# Antibody Fv design against a DUF7793 protein

The target is a DUF7793 domain-containing protein from Oceanospirillaceae, and the sequence used here may cover just one domain.

Target sequence: MSIRDTDQLPKPITRLGDDGIVYHDLTDLSHLSVDLMRFLYGQRLRLTGKARRPVVMLAQHILTVDFEVQLFASHPQILESTEAVAIVGTSFMLRHLTSMFLSYHAPGYPVALFDEVGEAKEWVLGGVKSSIKPQA

Starting Fv: VH: EVQLVQSGAEVKKPGSSVKVSCKASGGTSSNYDISWVRQAPGQGLEWMGVINPTNGFTDYAQKFQGRVTITADESTSTAYMELSSLRSEDTAVYYCARQDYYEGYYEKTYWGQGTLVTVSS VL: NFMLTQPHSVSESPGKTVTISCTRSSGDIRLQGVQWYQQRPGSAPTTVIYRNSNRPSGVPDRFSGSIDSSSNSASLTISGLKTEDEADYYCQSGDDFGISWVFGGGTKLTVL

Predicted starting complex, target first:
Amino acid sequence: MSIRDTDQLPKPITRLGDDGIVYHDLTDLSHLSVDLMRFLYGQRLRLTGKARRPVVMLAQHILTVDFEVQLFASHPQILESTEAVAIVGTSFMLRHLTSMFLSYHAPGYPVALFDEVGEAKEWVLGGVKSSIKPQA
Amino acid sequence: EVQLVQSGAEVKKPGSSVKVSCKASGGTSSNYDISWVRQAPGQGLEWMGVINPTNGFTDYAQKFQGRVTITADESTSTAYMELSSLRSEDTAVYYCARQDYYEGYYEKTYWGQGTLVTVSS
Amino acid sequence: NFMLTQPHSVSESPGKTVTISCTRSSGDIRLQGVQWYQQRPGSAPTTVIYRNSNRPSGVPDRFSGSIDSSSNSASLTISGLKTEDEADYYCQSGDDFGISWVFGGGTKLTVL
């Protein structure tokens, strides 16, 4: 059974990398709903259980985000299962949304924005303790 | 095909506990969930909780939180559901149900044959 | 949380087609998928559809499943009805995280 056999489901892909990083591939999406965030978290739980994991979100084309997503990201279940989140994207809108999230909901895990996936991977695996807030 | 074989029917007194087993054969996936579902006489299906033996994850329906414990022994391919502080309204058929995961997506649900638990004085 | 609503009963003649609906009260029905189970009296449930429209090996192709995103509902369609199709049918989906299960109330199908 492959993801392509899933009728009527959106196509965001969640995978556990060989490096131990959970990847959420949102590159084909322009909007991030709270329902989609819950779905992505459920996919993660099936891969890794509740173990704390570094997460990379590939969000290059995300333009809009449901207001409730920031409340979801601070939920106790997310806090206990998330080591850090690196967001990959170059858009001004994504940078603005990330800055607002950190200003209003300082989560119990580090969050940072990167232009390139390589930087994001390096940061979540080794640099997290030195980088608590991204710069807007 | 996965086959699930459950332990036999039990008659219990109120206030006691019951532990139902569910032994799997034929499964090849290294990532799967075992859910427990009950059905009171003439009623619908009611989910009780889940275990993923591979990563140790468990979760329980709030109605049963504090009374139910779900465990698994991977060496014998057997899952267990223990329900404590039994009451007459716990009289039901208890099913185990298994879903295997491949590439983050589940396959069909496999059902055990059911275990009748009767709670009477 | 959410509910899955099914009709309490449906009936139809042999050879005809019946559709059983399953409506999700909140959350996108497409994301967690819908399973359909058949339960004959005195028997364990068996899966006739999983993940919306997939039919397990051994289930006749006259069983089909579909999603209507505009009404946030799923449907089980049984064509060419046979008397052996007389059973209770349950839809099931995951909660918003796909962890806990929610069942519909069940639909009794009578083949007259």

The starting Fv sits mainly along the target helix that includes D35, F39 and R46. Binder residues carry H: (heavy chain) or L: (light chain), and target residues have no prefix. Numbering is sequential along each chain. All interfaces here are modelled, and their effects on binding are computed, not measured. Each trial mutates the working design, meaning the best one so far.

## CDR-H3 and CDR-L1

Trial 1 changes the binder by H:Y105I, at a CDR-H3 tyrosine that only grazes L9 and P12. What follows for predicted binding is no net effect. The isoleucine brushes K11 instead, so one marginal contact seems to replace another. The starting Fv remains the working design.

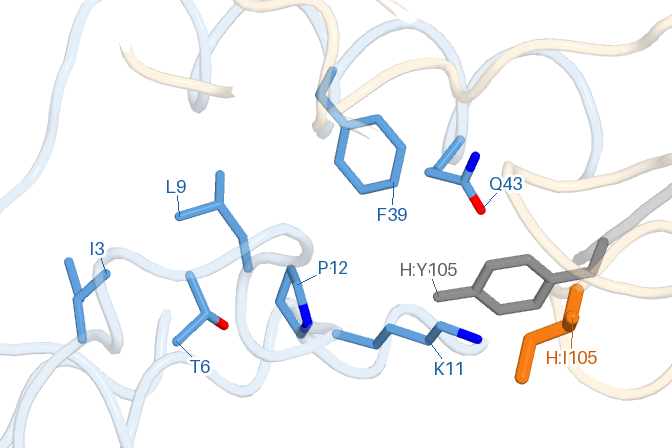
H:Y105I, with the old side chain in gray, the new one in orange, and target residues including L9, K11 and P12 in blue. Throughout, dashed lines are the polar contacts of just the one model drawn; the discussion ignores those that don't recur across predictions.

Trial 2 pairs H:E103D with L:L31V. The glutamate has no steady partner, while the leucine rests on D35, L36 and F39. Swapping in the pair is predicted to make a stronger binder, and it becomes the working design. The pose shifts: H:D103 lightly meets T14 and R15, and L:V31 adds L9 to the leucine's contacts. H:N52 and H:N55 gain hydrogen bonds to the R46 backbone, and H:N31 moves its backbone bond from R46 to L47, although L:D96 loses its salt bridge with R38. The shorter side chains may let the Fv seat better, but this trial cannot separate their effects.

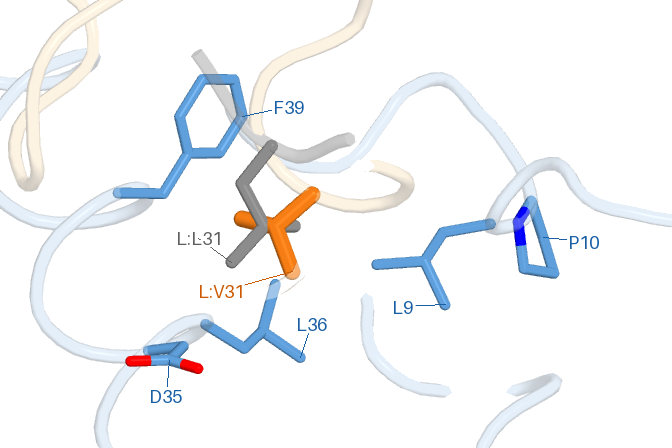
L:L31V beside target residues L9, D35, L36 and F39.

## CDR-H2 and CDR-L3 along the helix

Trial 3 combines H:N55L and L:F97K. The asparagine hydrogen-bonds to the backbone of R46 and L47 and touches T48, while the phenylalanine lies against R38, Y41, G42 and F72. This variant is predicted to bind far less tightly than the working design. No reliable pose emerges, so its contacts are unknown. Leucine cannot make side-chain hydrogen bonds, and lysine would put a positive charge near R38, so either could be responsible.

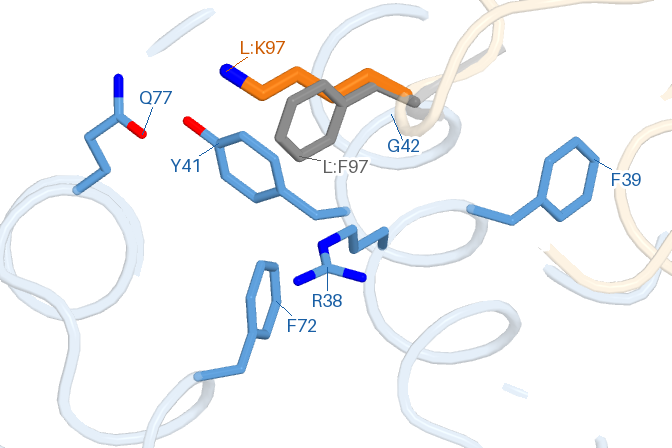
L:F97K with target residues R38, Y41, G42 and F72.

Trial 4 changes the binder by H:N52W and L:G98N. H:N52 bonds to the R46 backbone, and L:G98 bonds to R46 through its own backbone. What follows is a large predicted impairment. The tryptophan leans on R46, and L:N98 keeps the backbone bond while meeting F39. The salt bridge from H:D33 to R46 disappears, as do the bonds from H:N31 and H:N55 to L47. Added bulk at either position may disturb the polar network around R46.

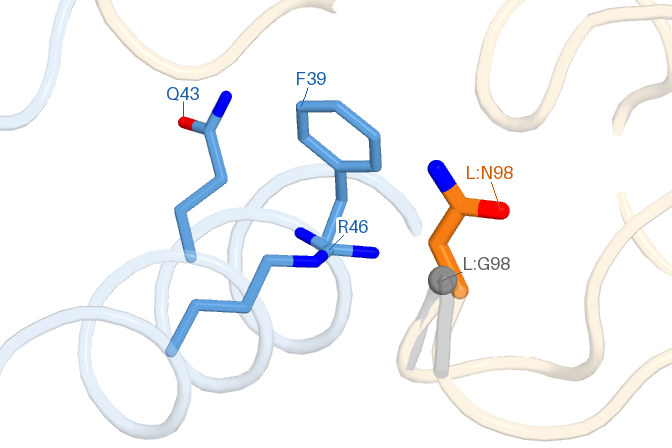
L:G98N near target residues F39, Q43 and R46.

Trial 5 makes H:N55M alone, replacing the asparagine that bonds to the R46 and L47 backbone. Swapping in methionine is expected to leave a weaker binder. It lies along R46, L47, T48 and G49, but the pose shifts and H:N52 also loses its bond to R46. Helix ends expose backbone carbonyls, which probably suit an amide better than a nonpolar chain.

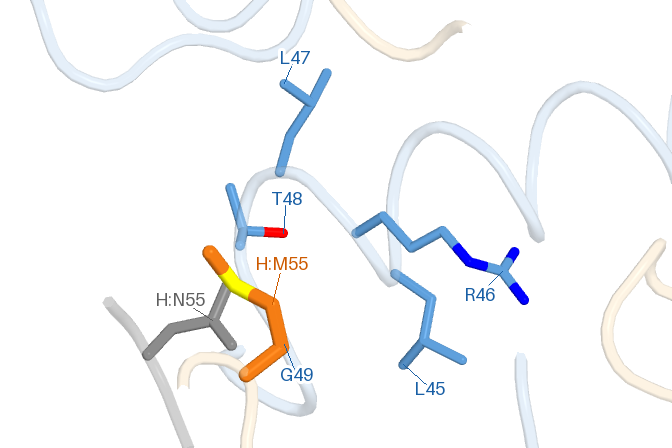
H:N55M alongside target residues L45 through G49.

## The N-terminal segment and the F39 patch

Trial 6 introduces H:D103L, where the aspartate skims T14 and R15. This variant is predicted to bind less tightly than the working design. In a shifted pose, leucine contacts L9, I13 and R15 and forms a backbone-to-backbone bond with T14, while H:N31 and H:N55 let go of L47. The new packing apparently fails to repay the loss of those bonds or of the negative charge near R15.

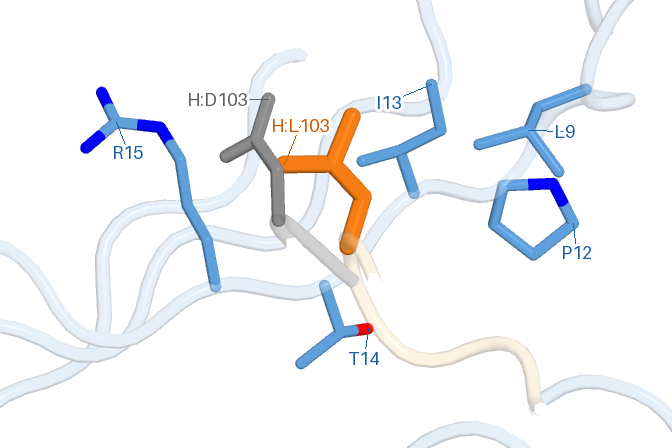
H:D103L among target residues L9, I13, T14 and R15.

Trial 7 changes the binder by L:S53N and L:G98W. The serine scarcely reaches Q8, and the glycine backbone bonds to R46. The computed result is a severe impairment of binding. L:N53 gains a hydrogen bond to Q8, and L:W98 presses on F39 while keeping the R46 bond. However, H:F57 leaves L45 and L:I99 leaves G42. Crowding by tryptophan is a plausible cause, though neither mutation is tested alone.

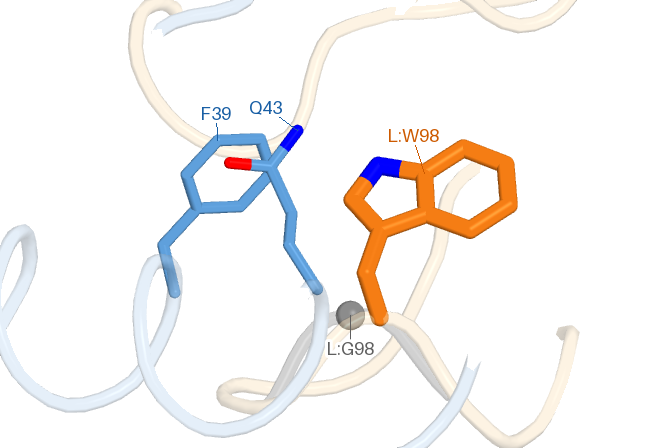
L:G98W next to target residues F39 and Q43.

Trial 8 makes L:V31Y, at the valine touching L9, D35, L36 and F39. Swapping in tyrosine leaves a weaker predicted binder. The ring keeps the helix contacts but loses L9, and the bonds from H:N52 to R46 and from H:N31 and H:N55 to L47 give way to other backbone contacts. In this setting, the ring may nudge the heavy chain out of its favored register.

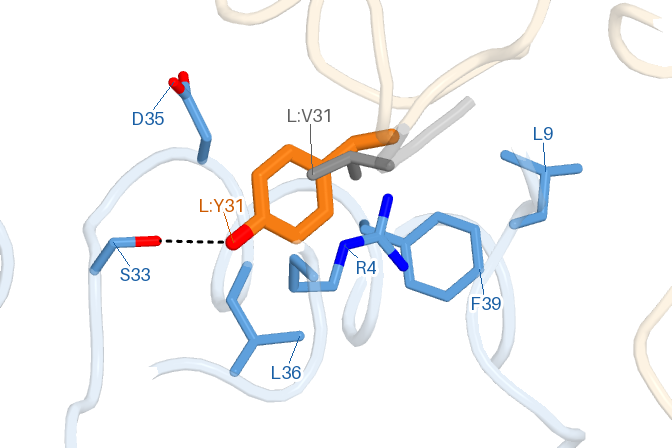
L:V31Y with target residues L9, D35, L36 and F39.

## Around R46

Trial 9 combines H:Y101D and L:Q32P. The tyrosine lies against R46 and hydrogen-bonds to it, and the glutamine touches F39. This variant is predicted to bind about as tightly as the working design, which is retained. H:D101 only grazes L47, while L:P32 stays on F39. L:D96 gains a backbone bond to F39, but L:D28 and L:G98 lose theirs to D35 and R46. The contacts do not readily explain why these losses cost so little.

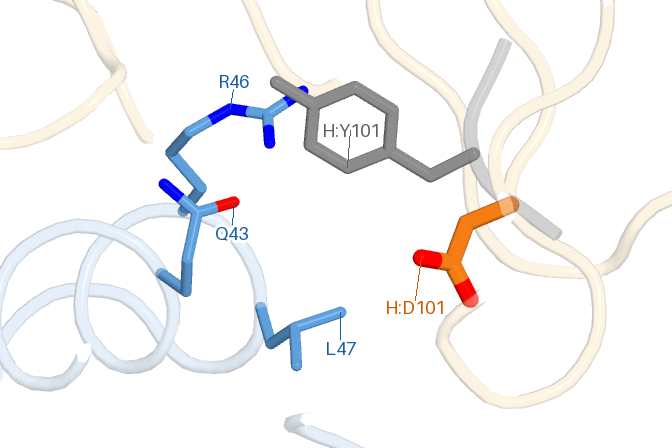
H:Y101D near target residues Q43, R46 and L47.

Trial 10 changes the binder by H:F57Q and L:G98R, replacing a ring that rests on L45 and the glycine bonded to R46. What follows for modelled binding is a large impairment. The pose shifts, leaving glutamine on G49 and arginine in faint contact with L45. The bond from position L:98 to R46 is gone, along with the asparagine bonds to L47, although L:R30 gains a salt bridge with D35. Lost aromatic packing and a bulky cation near R46 are both possible causes.

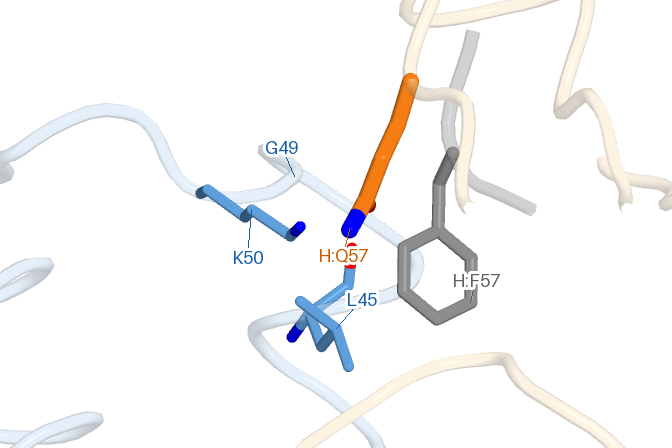
H:F57Q beside target residues L45, G49 and K50.

## CDR-L1, CDR-H3 and CDR-L3 across the site

Trial 11 makes L:V31L, restoring the starting residue where valine touches L9, D35, L36 and F39. Swapping in leucine is predicted to leave a much weaker binder. Like tyrosine, it keeps the helix contacts but loses L9, and H:N31 and H:N55 again lose their L47 bonds. Valine therefore appears important to the gain in trial 2, perhaps because its small size allows that seating in this background.

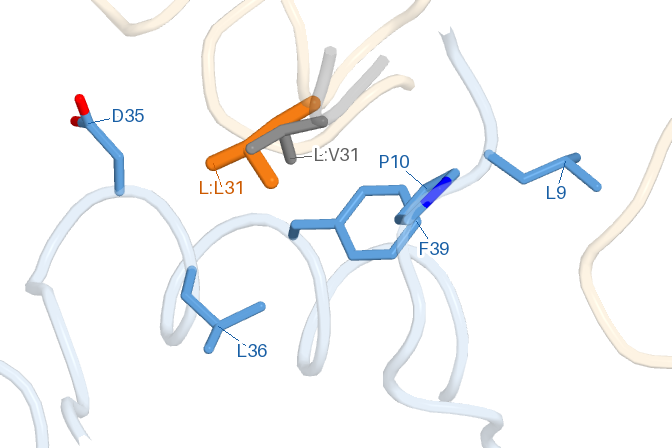
L:V31L with target residues L9, P10, D35, L36 and F39.

Trial 12 introduces H:D103N, turning the aspartate at the fringe of T14 and R15 into its neutral amide. This variant is computed to bind far less tightly than the working design. The asparagine finds no lasting contact, the H:N31 and H:N55 bonds to L47 vanish, and H:N55 leaves T48. Since the shape hardly changes and leucine also fares poorly, the charge probably matters, perhaps through attraction to R15.

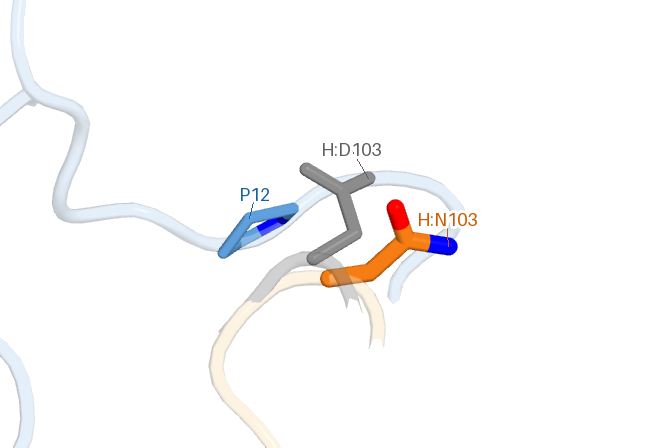
H:D103N near target residue P12, with the old binder laid onto the new pose.

Trial 13 changes the binder by L:F97Y, adding a hydroxyl to the ring that lies against R38, Y41, G42 and F72. What follows for predicted binding is enhancement, and this becomes the working design. Tyrosine keeps those contacts and adds a hydrogen bond from its backbone to Q43. H:Y101 moves from R46 to bond with the T14 backbone and touch R15, while H:N31 settles against L47. The benefit seems to come from subtle reseating, since no bond from the new hydroxyl is evident.

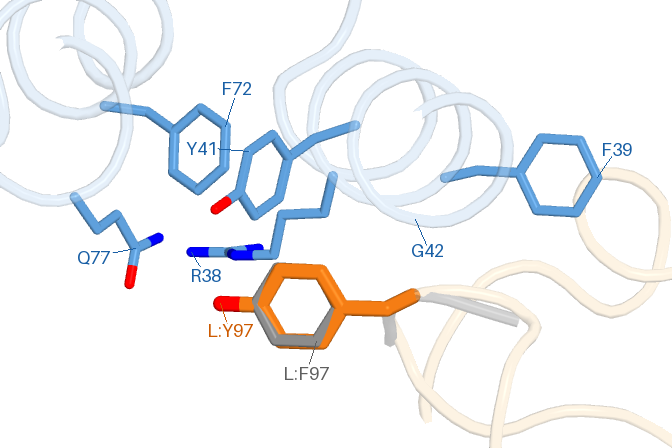
L:F97Y among target residues R38, Y41, G42 and F72.

Trial 14 makes L:V31L in the design carrying L:Y97, where valine touches D35, L36 and F39. Swapping in leucine is predicted to give a stronger binder, and the mutation is kept. Leucine contacts P12, L36 and F39, H:Y105 moves from K11 to L9, and L:S53 loses a bond to Q8. Unlike in trial 11, the L47 bonds survive. L:Y97 probably seats the Fv so that the longer side chain fits.

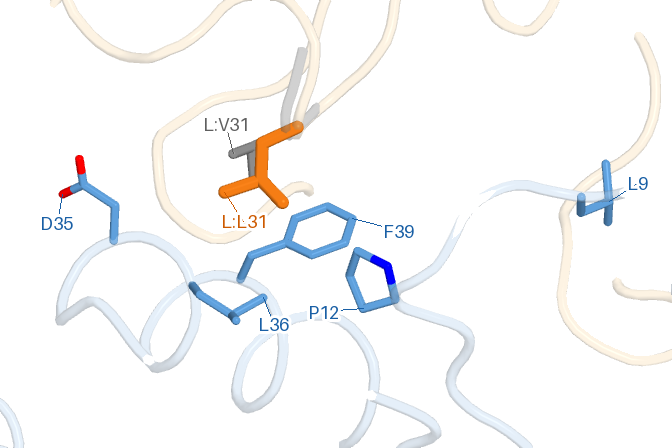
L:V31L with target residues P12, L36 and F39.

## The whole interface

The best design comes from trial 14. It differs from the start only by H:E103D and L:F97Y, has a confidently modelled interface, and is predicted to bind far better.

Final Fv: VH: EVQLVQSGAEVKKPGSSVKVSCKASGGTSSNYDISWVRQAPGQGLEWMGVINPTNGFTDYAQKFQGRVTITADESTSTAYMELSSLRSEDTAVYYCARQDYYDGYYEKTYWGQGTLVTVSS VL: NFMLTQPHSVSESPGKTVTISCTRSSGDIRLQGVQWYQQRPGSAPTTVIYRNSNRPSGVPDRFSGSIDSSSNSASLTISGLKTEDEADYYCQSGDDYGISWVFGGGTKLTVL

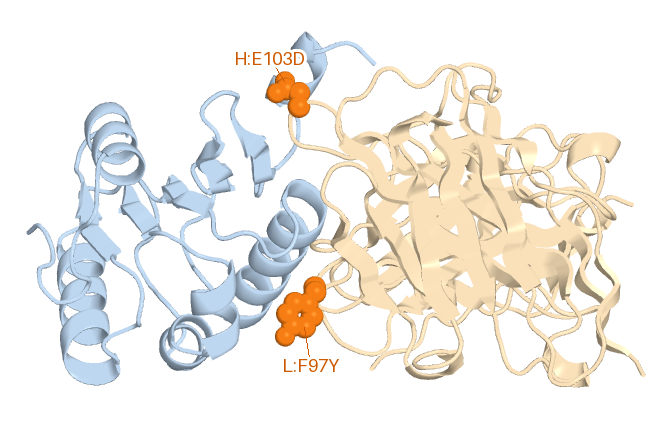
The final complex, with the target in pale blue, the binder in pale orange, and the side chains changed by H:E103D and L:F97Y as orange spheres.

The predictions favor a polar grip on the end of the helix. H:D33 forms a salt bridge with R46, H:Q99 hydrogen-bonds to it, and H:N31, H:N52 and H:N55 bond to the R46 and L47 backbone, with H:F57 and L:I99 packed alongside. They also favor aspartate at H:103, which in the final model pairs with R15 and bonds to T6.

On the light chain, the preference is for tyrosine at L:97, against R38, Y41, G42 and F72, and an aliphatic residue at L:31, against L36 and F39. The two are coupled: valine does better with L:F97, and leucine with L:Y97.

The predictions argue against neutralizing H:103, making H:55 nonpolar, or gaining local contacts at the expense of the L47 backbone bonds. Glycine is the safest choice at L:98, since every variant replacing it fares far worse, although each also carries a second mutation.